Designing a Minibinder for a Bacterial HTH ArsR-Type Domain-Containing Protein

The target was an HTH arsR-type domain-containing protein from bacteria.

Target sequence: MRDLLAITKALGDENRLRALGLLEGRELCLCQIIEVLALAPSTVSRHMAILHQARLVESRKQGRWAYFRLADVDSRAGKASKTDAPPAEAGPALALVLASLKSSTQGKTDQKQLKQVLKLEPEELCRQQSCRSGCA

Starting binder sequence: QNEKEKEFYFLYYNKMWDFALEMVEKWEQEGGVLSEEAEKEYEKGFEKFKKEFFEEFKEELKQ

Here is the predicted structure of the unmutated complex.
Amino acid sequence: MRDLLAITKALGDENRLRALGLLEGRELCLCQIIEVLALAPSTVSRHMAILHQARLVESRKQGRWAYFRLADVDSRAGKASKTDAPPAEAGPALALVLASLKSSTQGKTDQKQLKQVLKLEPEELCRQQSCRSGCA
Amino acid sequence: QNEKEKEFYFLYYNKMWDFALEMVEKWEQEGGVLSEEAEKEYEKGFEKFKKEFFEEFKEELKQ
Repeated sequence: MRDLLAITKALGDENRLRALGLLEGRELCLCQIIEVLALAPSTVSRHMAILHQARLVESRKQGRWAYFRLADVDSRAGKASKTDAPPAEAGPALALVLASLKSSTQGKTDQKQLKQVLKLEPEELCRQQSCRSGCA
Repeated sequence: QNEKEKEFYFLYYNKMWDFALEMVEKWEQEGGVLSEEAEKEYEKGFEKFKKEFFEEFKEELKQ
């Protein structure tokens, strides 16, 4: 019951749902997610942390990059980056969200924008985005 | 020059994620991470993190 409550609370925001949709079948870095959502970096980073706390998303670092992906609901418990498997409710919840977004105008728009964002080198995207929000 | 700037922009997003995890963890046990208070504390902390990061960035570029 506690895990379900955390999941339902995490899903109670349109922009968190949009973020989950972007991660279907892929990993993204934070600046790519920020660019598609078109929200402040503080807002998006907080959303991602809420989703991570609910164990709906996973993060990993490779070199200087932090990448995000949907929780691996088919994996064994005790992955190195986490002590527990995702909650049993995570798979069904993610499936519901992804199916709903696939048929929605917002979900389709986000996927089109993501295709454009993925054409940019991540390094250059991070630089351009940082300058818009307050680079030196 | 341009490569040094790109290095700091990567680090910015990397450190931003560290900050995000730390801030949200403080509220986990109370179930208050979604509260208006938690959101306001997050935004206040984020502005401090950003200011400090870019001040350090400017100092590093002067070398």

All structures and outcomes were computed rather than measured, with each mutation judged by how a structure prediction model scored the interface.

The first mutant introduced E28->Q and F54->L into the starting binder, which served as the initial parent sequence, and it was disfavored by the calculation. In helix 1, Q28 still lay against target Q53, as the glutamate had, and added a hydrogen bond to it. In helix 2, the smaller L54 gave up the phenylalanine's contact with target C135. Hydrogen bonds from the binder's V24 backbone to target Q53 and from binder K50 to the target's S133 backbone also disappeared. These losses may have outweighed the new bond, though neither mutation was tested alone.

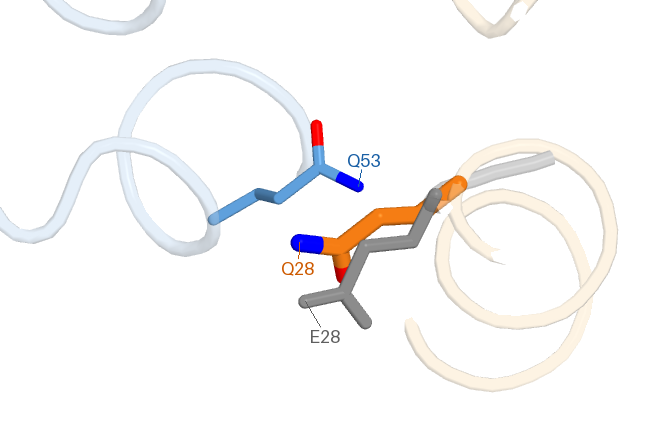
E28->Q is shown beside target Q53, with the old side chain in gray, the new one in orange and the target residue in blue. Here and below, any dashes link polar atoms that lie close in one sampled model; the text goes by what most predictions agree on, which may be fewer bonds.

Pairing Y9->F with F10->A in helix 1 left the score essentially unchanged. Y9 had rested on target R127 and S130, and F9 extended this patch to C126, C131 and C135. F10 had touched target R64, W65 and E123, whereas alanine reached only W65. Binder E5 also gained a salt bridge to target R127, so gains and losses may have balanced. The parent sequence was retained.

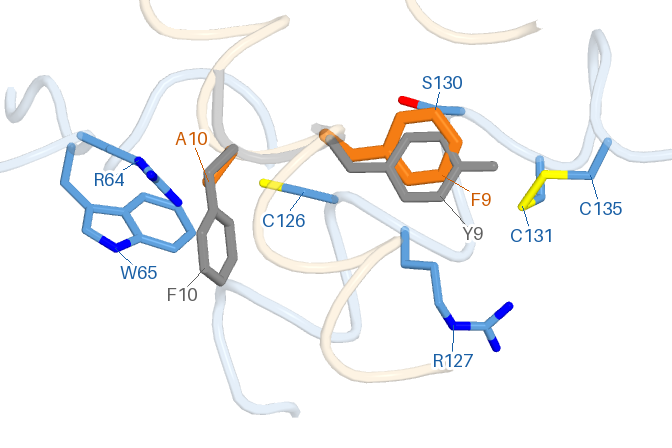
Y9->F and F10->A are shown with target R64, W65, C126, R127, S130, C131 and C135.

The combination of D18->W and E39->F was predicted to weaken binding. D18 in helix 1 had formed a salt bridge with target K61, and the uncharged tryptophan found no lasting partner. Binder N14 also lost its hold on K61. In helix 2, F39 lay against target R46 much as E39 had, which suggests, without proving, that the damage arose around K61.

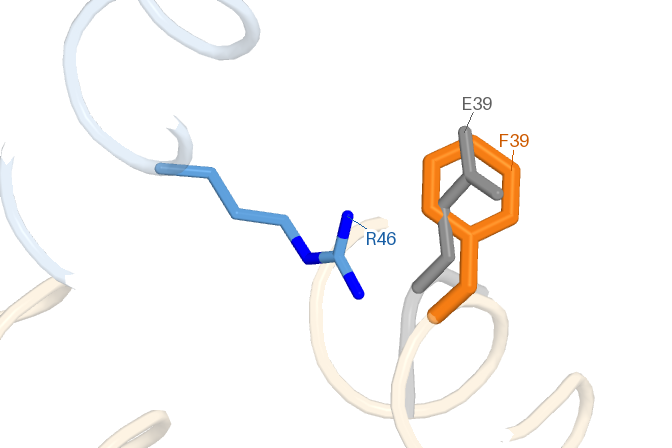
E39->F is shown next to target R46.

The single mutant F46->H was inferior to the parent sequence by the score. From helix 2, phenylalanine had covered target P41 and S42, but histidine touched only S42, and binder M16 lost its contact with target L30. A proline ring offers a nonpolar surface, which probably suited phenylalanine better than the smaller, more polar histidine.

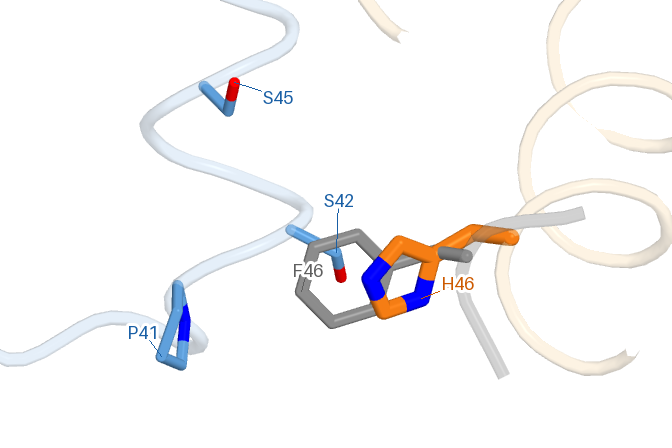
F46->H is shown with target P41, S42 and S45.

Next came Y12->H with F57->Y, a pair that the calculation disfavored. Y12 in helix 1 had only grazed target S130, and H12 made no stable contact. Position 57 in helix 2 had no steady partner with either side chain. The hydrogen bonds of binder V24 and K50 were lost again, but contacts at the mutated sites did not explain the result.

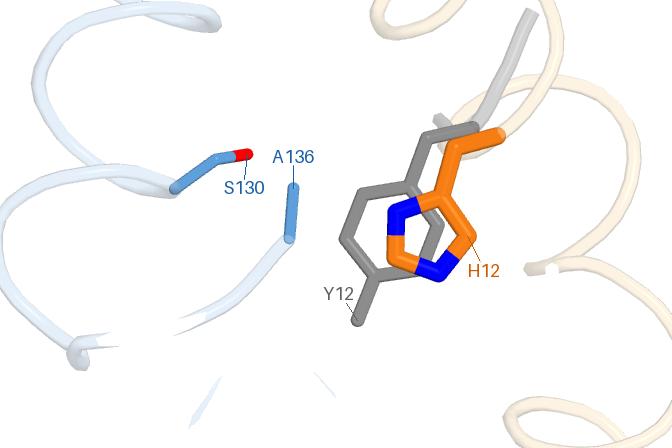
Y12->H is shown near target S130 and A136.

On its own, F10->V was predicted to strengthen binding. Valine kept the phenylalanine's contacts with target R64, W65 and E123. One helical turn away, binder K6 gained a salt bridge to target E121 and settled against E123 and E124, although binder K50 lost its hydrogen bond. A compact side chain may have filled the site adequately while letting the lysine approach this acidic stretch. This mutant became the parent sequence.

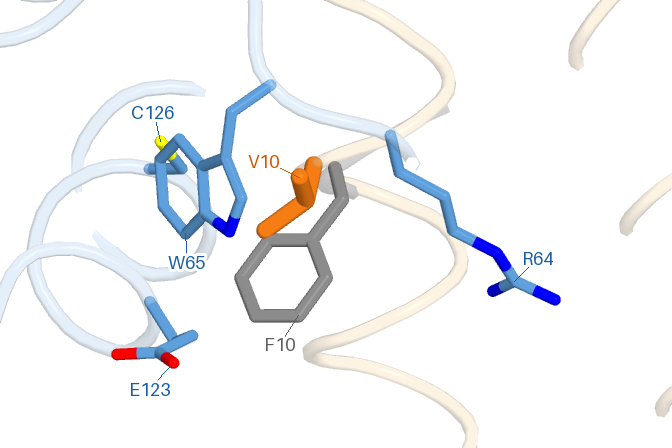
F10->V is shown among target R64, W65, E123 and C126.

A mutant carrying V10->M and F46->W was inferior by the score to the new parent sequence. Methionine still met target R64, W65 and E123, and tryptophan still covered target P41 and S42, but a salt bridge between binder K6 and target E124 was lost. The added bulk thus brought no new partners, and either mutation could have been responsible for the decline.

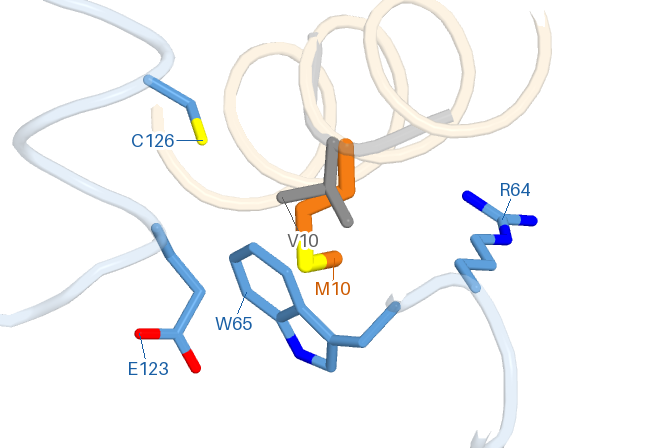
V10->M is shown with target R64, W65, E123 and C126.

The mutation M16->Y was strongly disfavored by the calculation. M16, in the middle of helix 1, had nestled among target L30, P41 and S45. With tyrosine there, the model could no longer place the binder reliably, so no new contacts could be assigned. A flexible methionine can adapt to a tight, largely nonpolar space, which probably could not accept a rigid ring bearing a hydroxyl group.

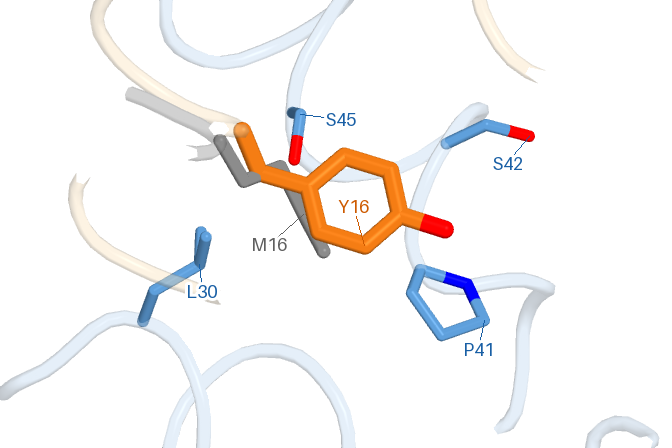
M16->Y is shown with target L30, P41, S42 and S45.

One turn farther along, A20->V was predicted to weaken binding. Both side chains touched target S45. With valine, however, the backbone hydrogen bonds linking binder V33 and Y42 to target R46 were lost, as was the bond from binder V24 to target Q53. Gains elsewhere, including a salt bridge from binder E39 to R46, did not compensate. The branched side chain may have shifted helices that alanine allowed to sit close together.

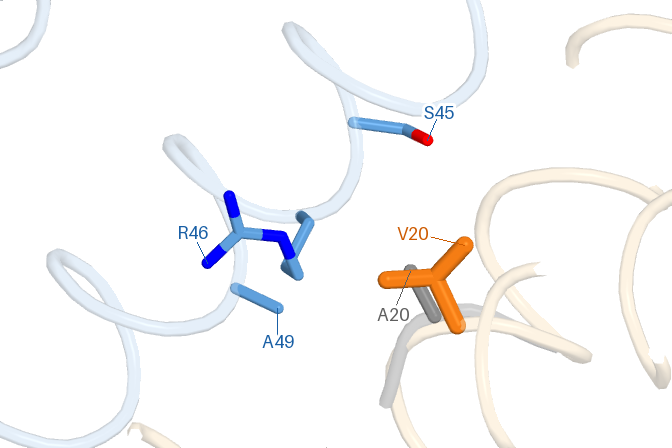
A20->V is shown beside target S45, R46 and A49.

The double mutant with Y9->I and F53->Y was superior by the score. Isoleucine preserved the tyrosine's contacts with target C126, R127 and S130, so this patch did not appear to require a ring. Position 53 in helix 2 had no steady target contact before or after. Binder E7, Y13 and V24 gained packing against target R64, Q129 and I50, respectively, while binder K6 lost target E121 and E124. A subtle resettling of helix 1 is plausible, but the credit could not be divided between the mutations. Both joined V10 in the parent sequence.

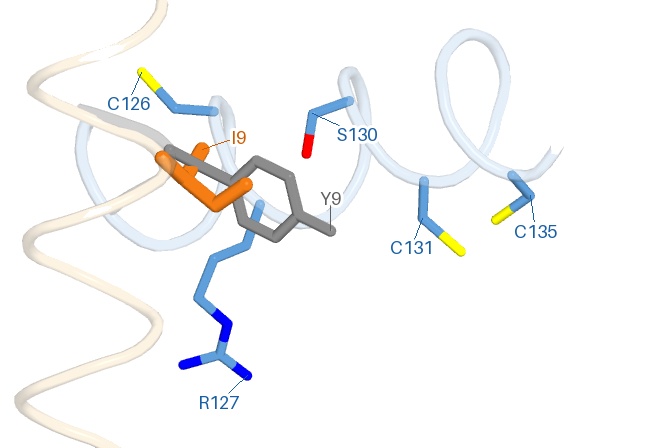
Y9->I is shown with target C126, R127, S130, C131 and C135.

Against this parent sequence, N14->L made no appreciable difference to the score and was not kept. The asparagine in helix 1 had formed hydrogen bonds with target K61 and the backbone of R64. Leucine could not make these bonds, but it stayed against both residues and also reached target A66, as did binder W17. Nonpolar packing apparently made up for the polar interactions.

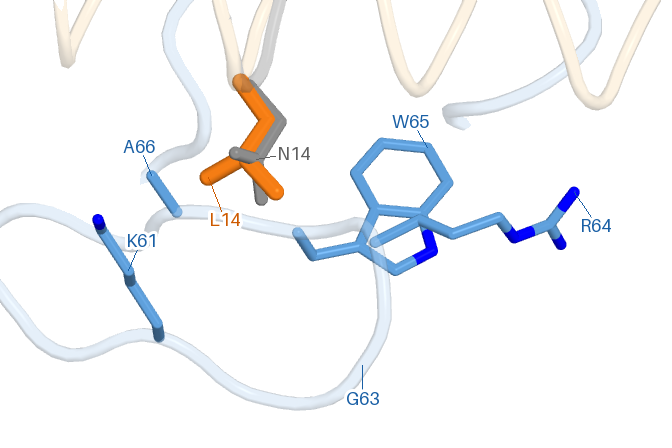
N14->L is shown with target K61, G63, R64, W65 and A66.

The calculation was indifferent to G45->E. Neither residue at this helix 2 position engaged the target in a lasting way. Glutamate generally suits a helix better than glycine does, but any benefit to the fold did not register at the interface, and G45 remained.

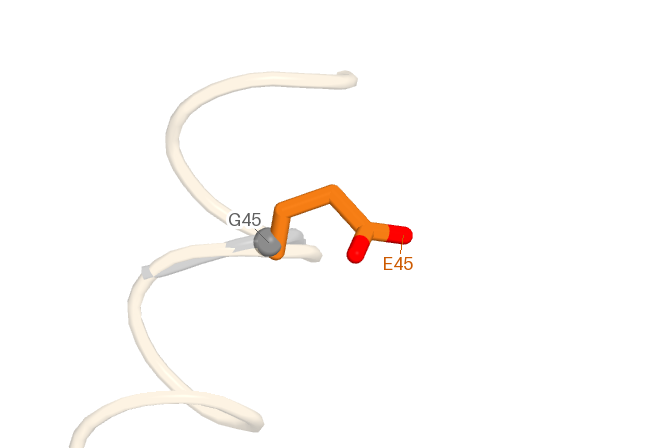
G45->E is shown with no target residue close enough to be drawn.

Combining Q1->N with N14->L gave a score comparable to that of the parent sequence. The binder's first residue had no regular partner in either form. L14 again lay against target K61 and R64 without the asparagine's hydrogen bonds, this time not reaching A66, which reinforced the inference that those bonds were replaceable.

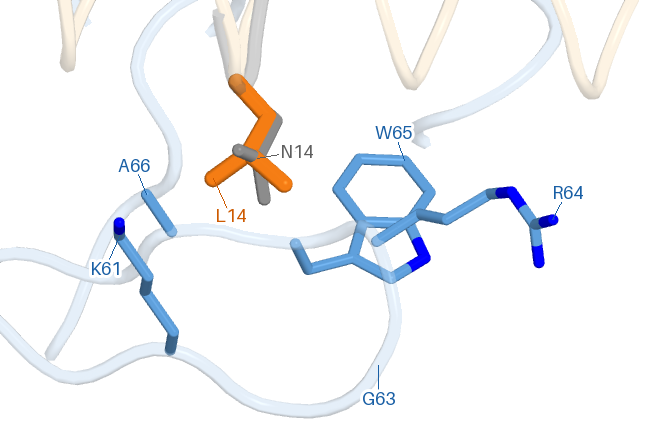
N14->L is shown near target K61, R64, W65 and A66.

With K58->R, predicted binding was about the same. The lysine, near the end of helix 2, had no persistent target contact, and arginine merely brushed target A136. Exchanging positive side chains at the fringe of the interface evidently mattered little.

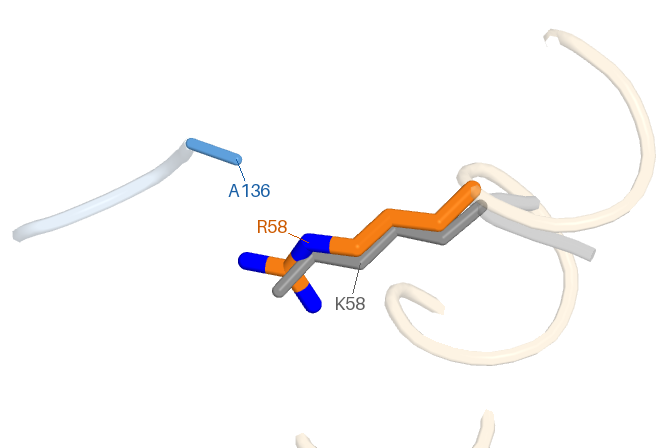
K58->R is shown beside target A136.

The pair L21->E and K50->R was neither favored nor disfavored. L21 in helix 1 had leaned on target H52, whereas glutamate only skimmed A49, H52 and S59. In helix 2, K50 bonded to the target's S133 backbone in this parent sequence, and arginine bonded to that of G134 instead. Both basic side chains are long hydrogen bond donors, which may explain why one could stand in for the other.

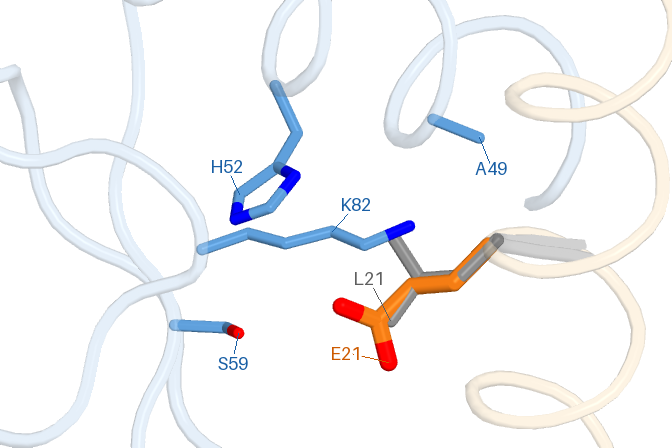
L21->E is shown with target A49, H52, S59 and K82.

When N14->L and K58->R were made together, the score again held level. L14 traded the asparagine's hydrogen bonds for packing alone against target K61, R64 and A66, and R58 made only glancing contact with target A136. Mutations that had been neutral separately revealed no joint benefit.

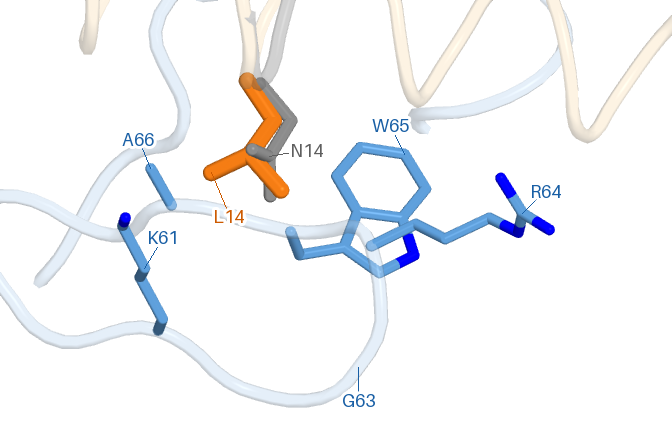
N14->L is shown among target K61, G63, R64, W65 and A66.

A mutant bearing N2->E and L21->E was predicted to bind about as well as the parent sequence. At the start of helix 1, E2 lost the asparagine's faint contact with target R127. E21 again replaced the leucine's packing on target H52 with light contacts to A49, H52 and S59, suggesting that this leucine contributed little.

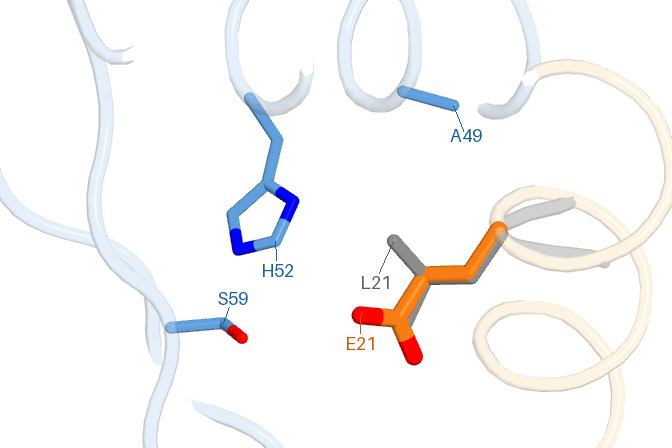
L21->E is shown beside target A49, H52 and S59.

Joining L21->E to K58->R likewise produced no clear change in the score. Glutamate sat loosely by target A49, H52 and S59, and R58, like the lysine before it, had no consistent partner. Position 21 had thus tolerated a charge in each pairing, though with no predicted advantage.

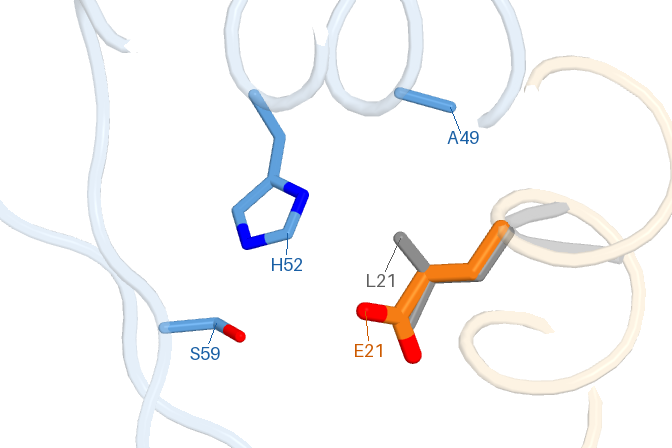
L21->E is shown with target A49, H52 and S59.

The helix 1 mutations E7->Y and E28->H together scored on a par with the parent sequence. Tyrosine stayed against target R64 but could not keep the glutamate's salt bridge. Histidine retained the contact with target Q53 and added a hydrogen bond, while binder V10 reached target C126. These gains may have offset the lost charge pair, and neither mutation was adopted.

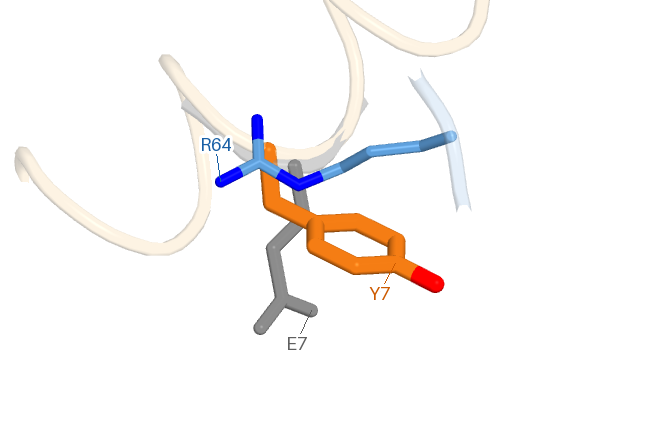
E7->Y is shown next to target R64.

The best design overall carried Y9->I, F10->V and F53->Y. It was superior to the starting binder by the score, and its interface was predicted with confidence.

Final binder sequence: QNEKEKEFIVLYYNKMWDFALEMVEKWEQEGGVLSEEAEKEYEKGFEKFKKEYFEEFKEELKQ

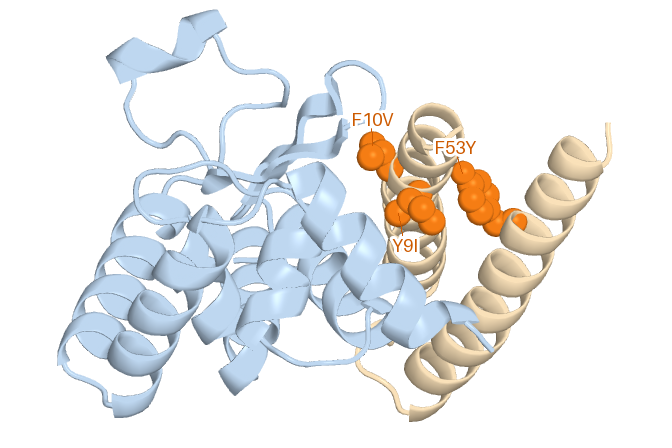
The whole final complex is shown with the target in pale blue, the binder in pale orange and the side chains that differ from the start as orange spheres.

For this target, the predictions favored a binder whose first helix presented a closely fitted, largely nonpolar face. In the best design, the branched aliphatic residues I9 and V10 met the target around C126 and W65. Binder Y13 lay against target L30, C31 and I34, and binder W17 against target M48, A49, H52 and F68, although these central aromatic residues were never varied. The calculation preferred flexible methionine at binder position 16, small alanine at 20 and, on helix 2, phenylalanine at 46 over target P41.

Around this core, the favored design paired binder D18 with target K61 and held target R46 through binder V33, E39 and Y42. Binder position 14 accepted either asparagine or leucine, and positions 7, 21, 28, 45, 50 and 58 each tolerated a substitution, alone or in a pair, without gain. The predictions argued most strongly against tyrosine at 16, and also against valine at 20 and histidine at 46, all near the target's P41 to S45 segment. Less certainly, because the evidence came from double mutants, they discouraged giving up the acidic residue at 18 or enlarging positions 10 and 46 together.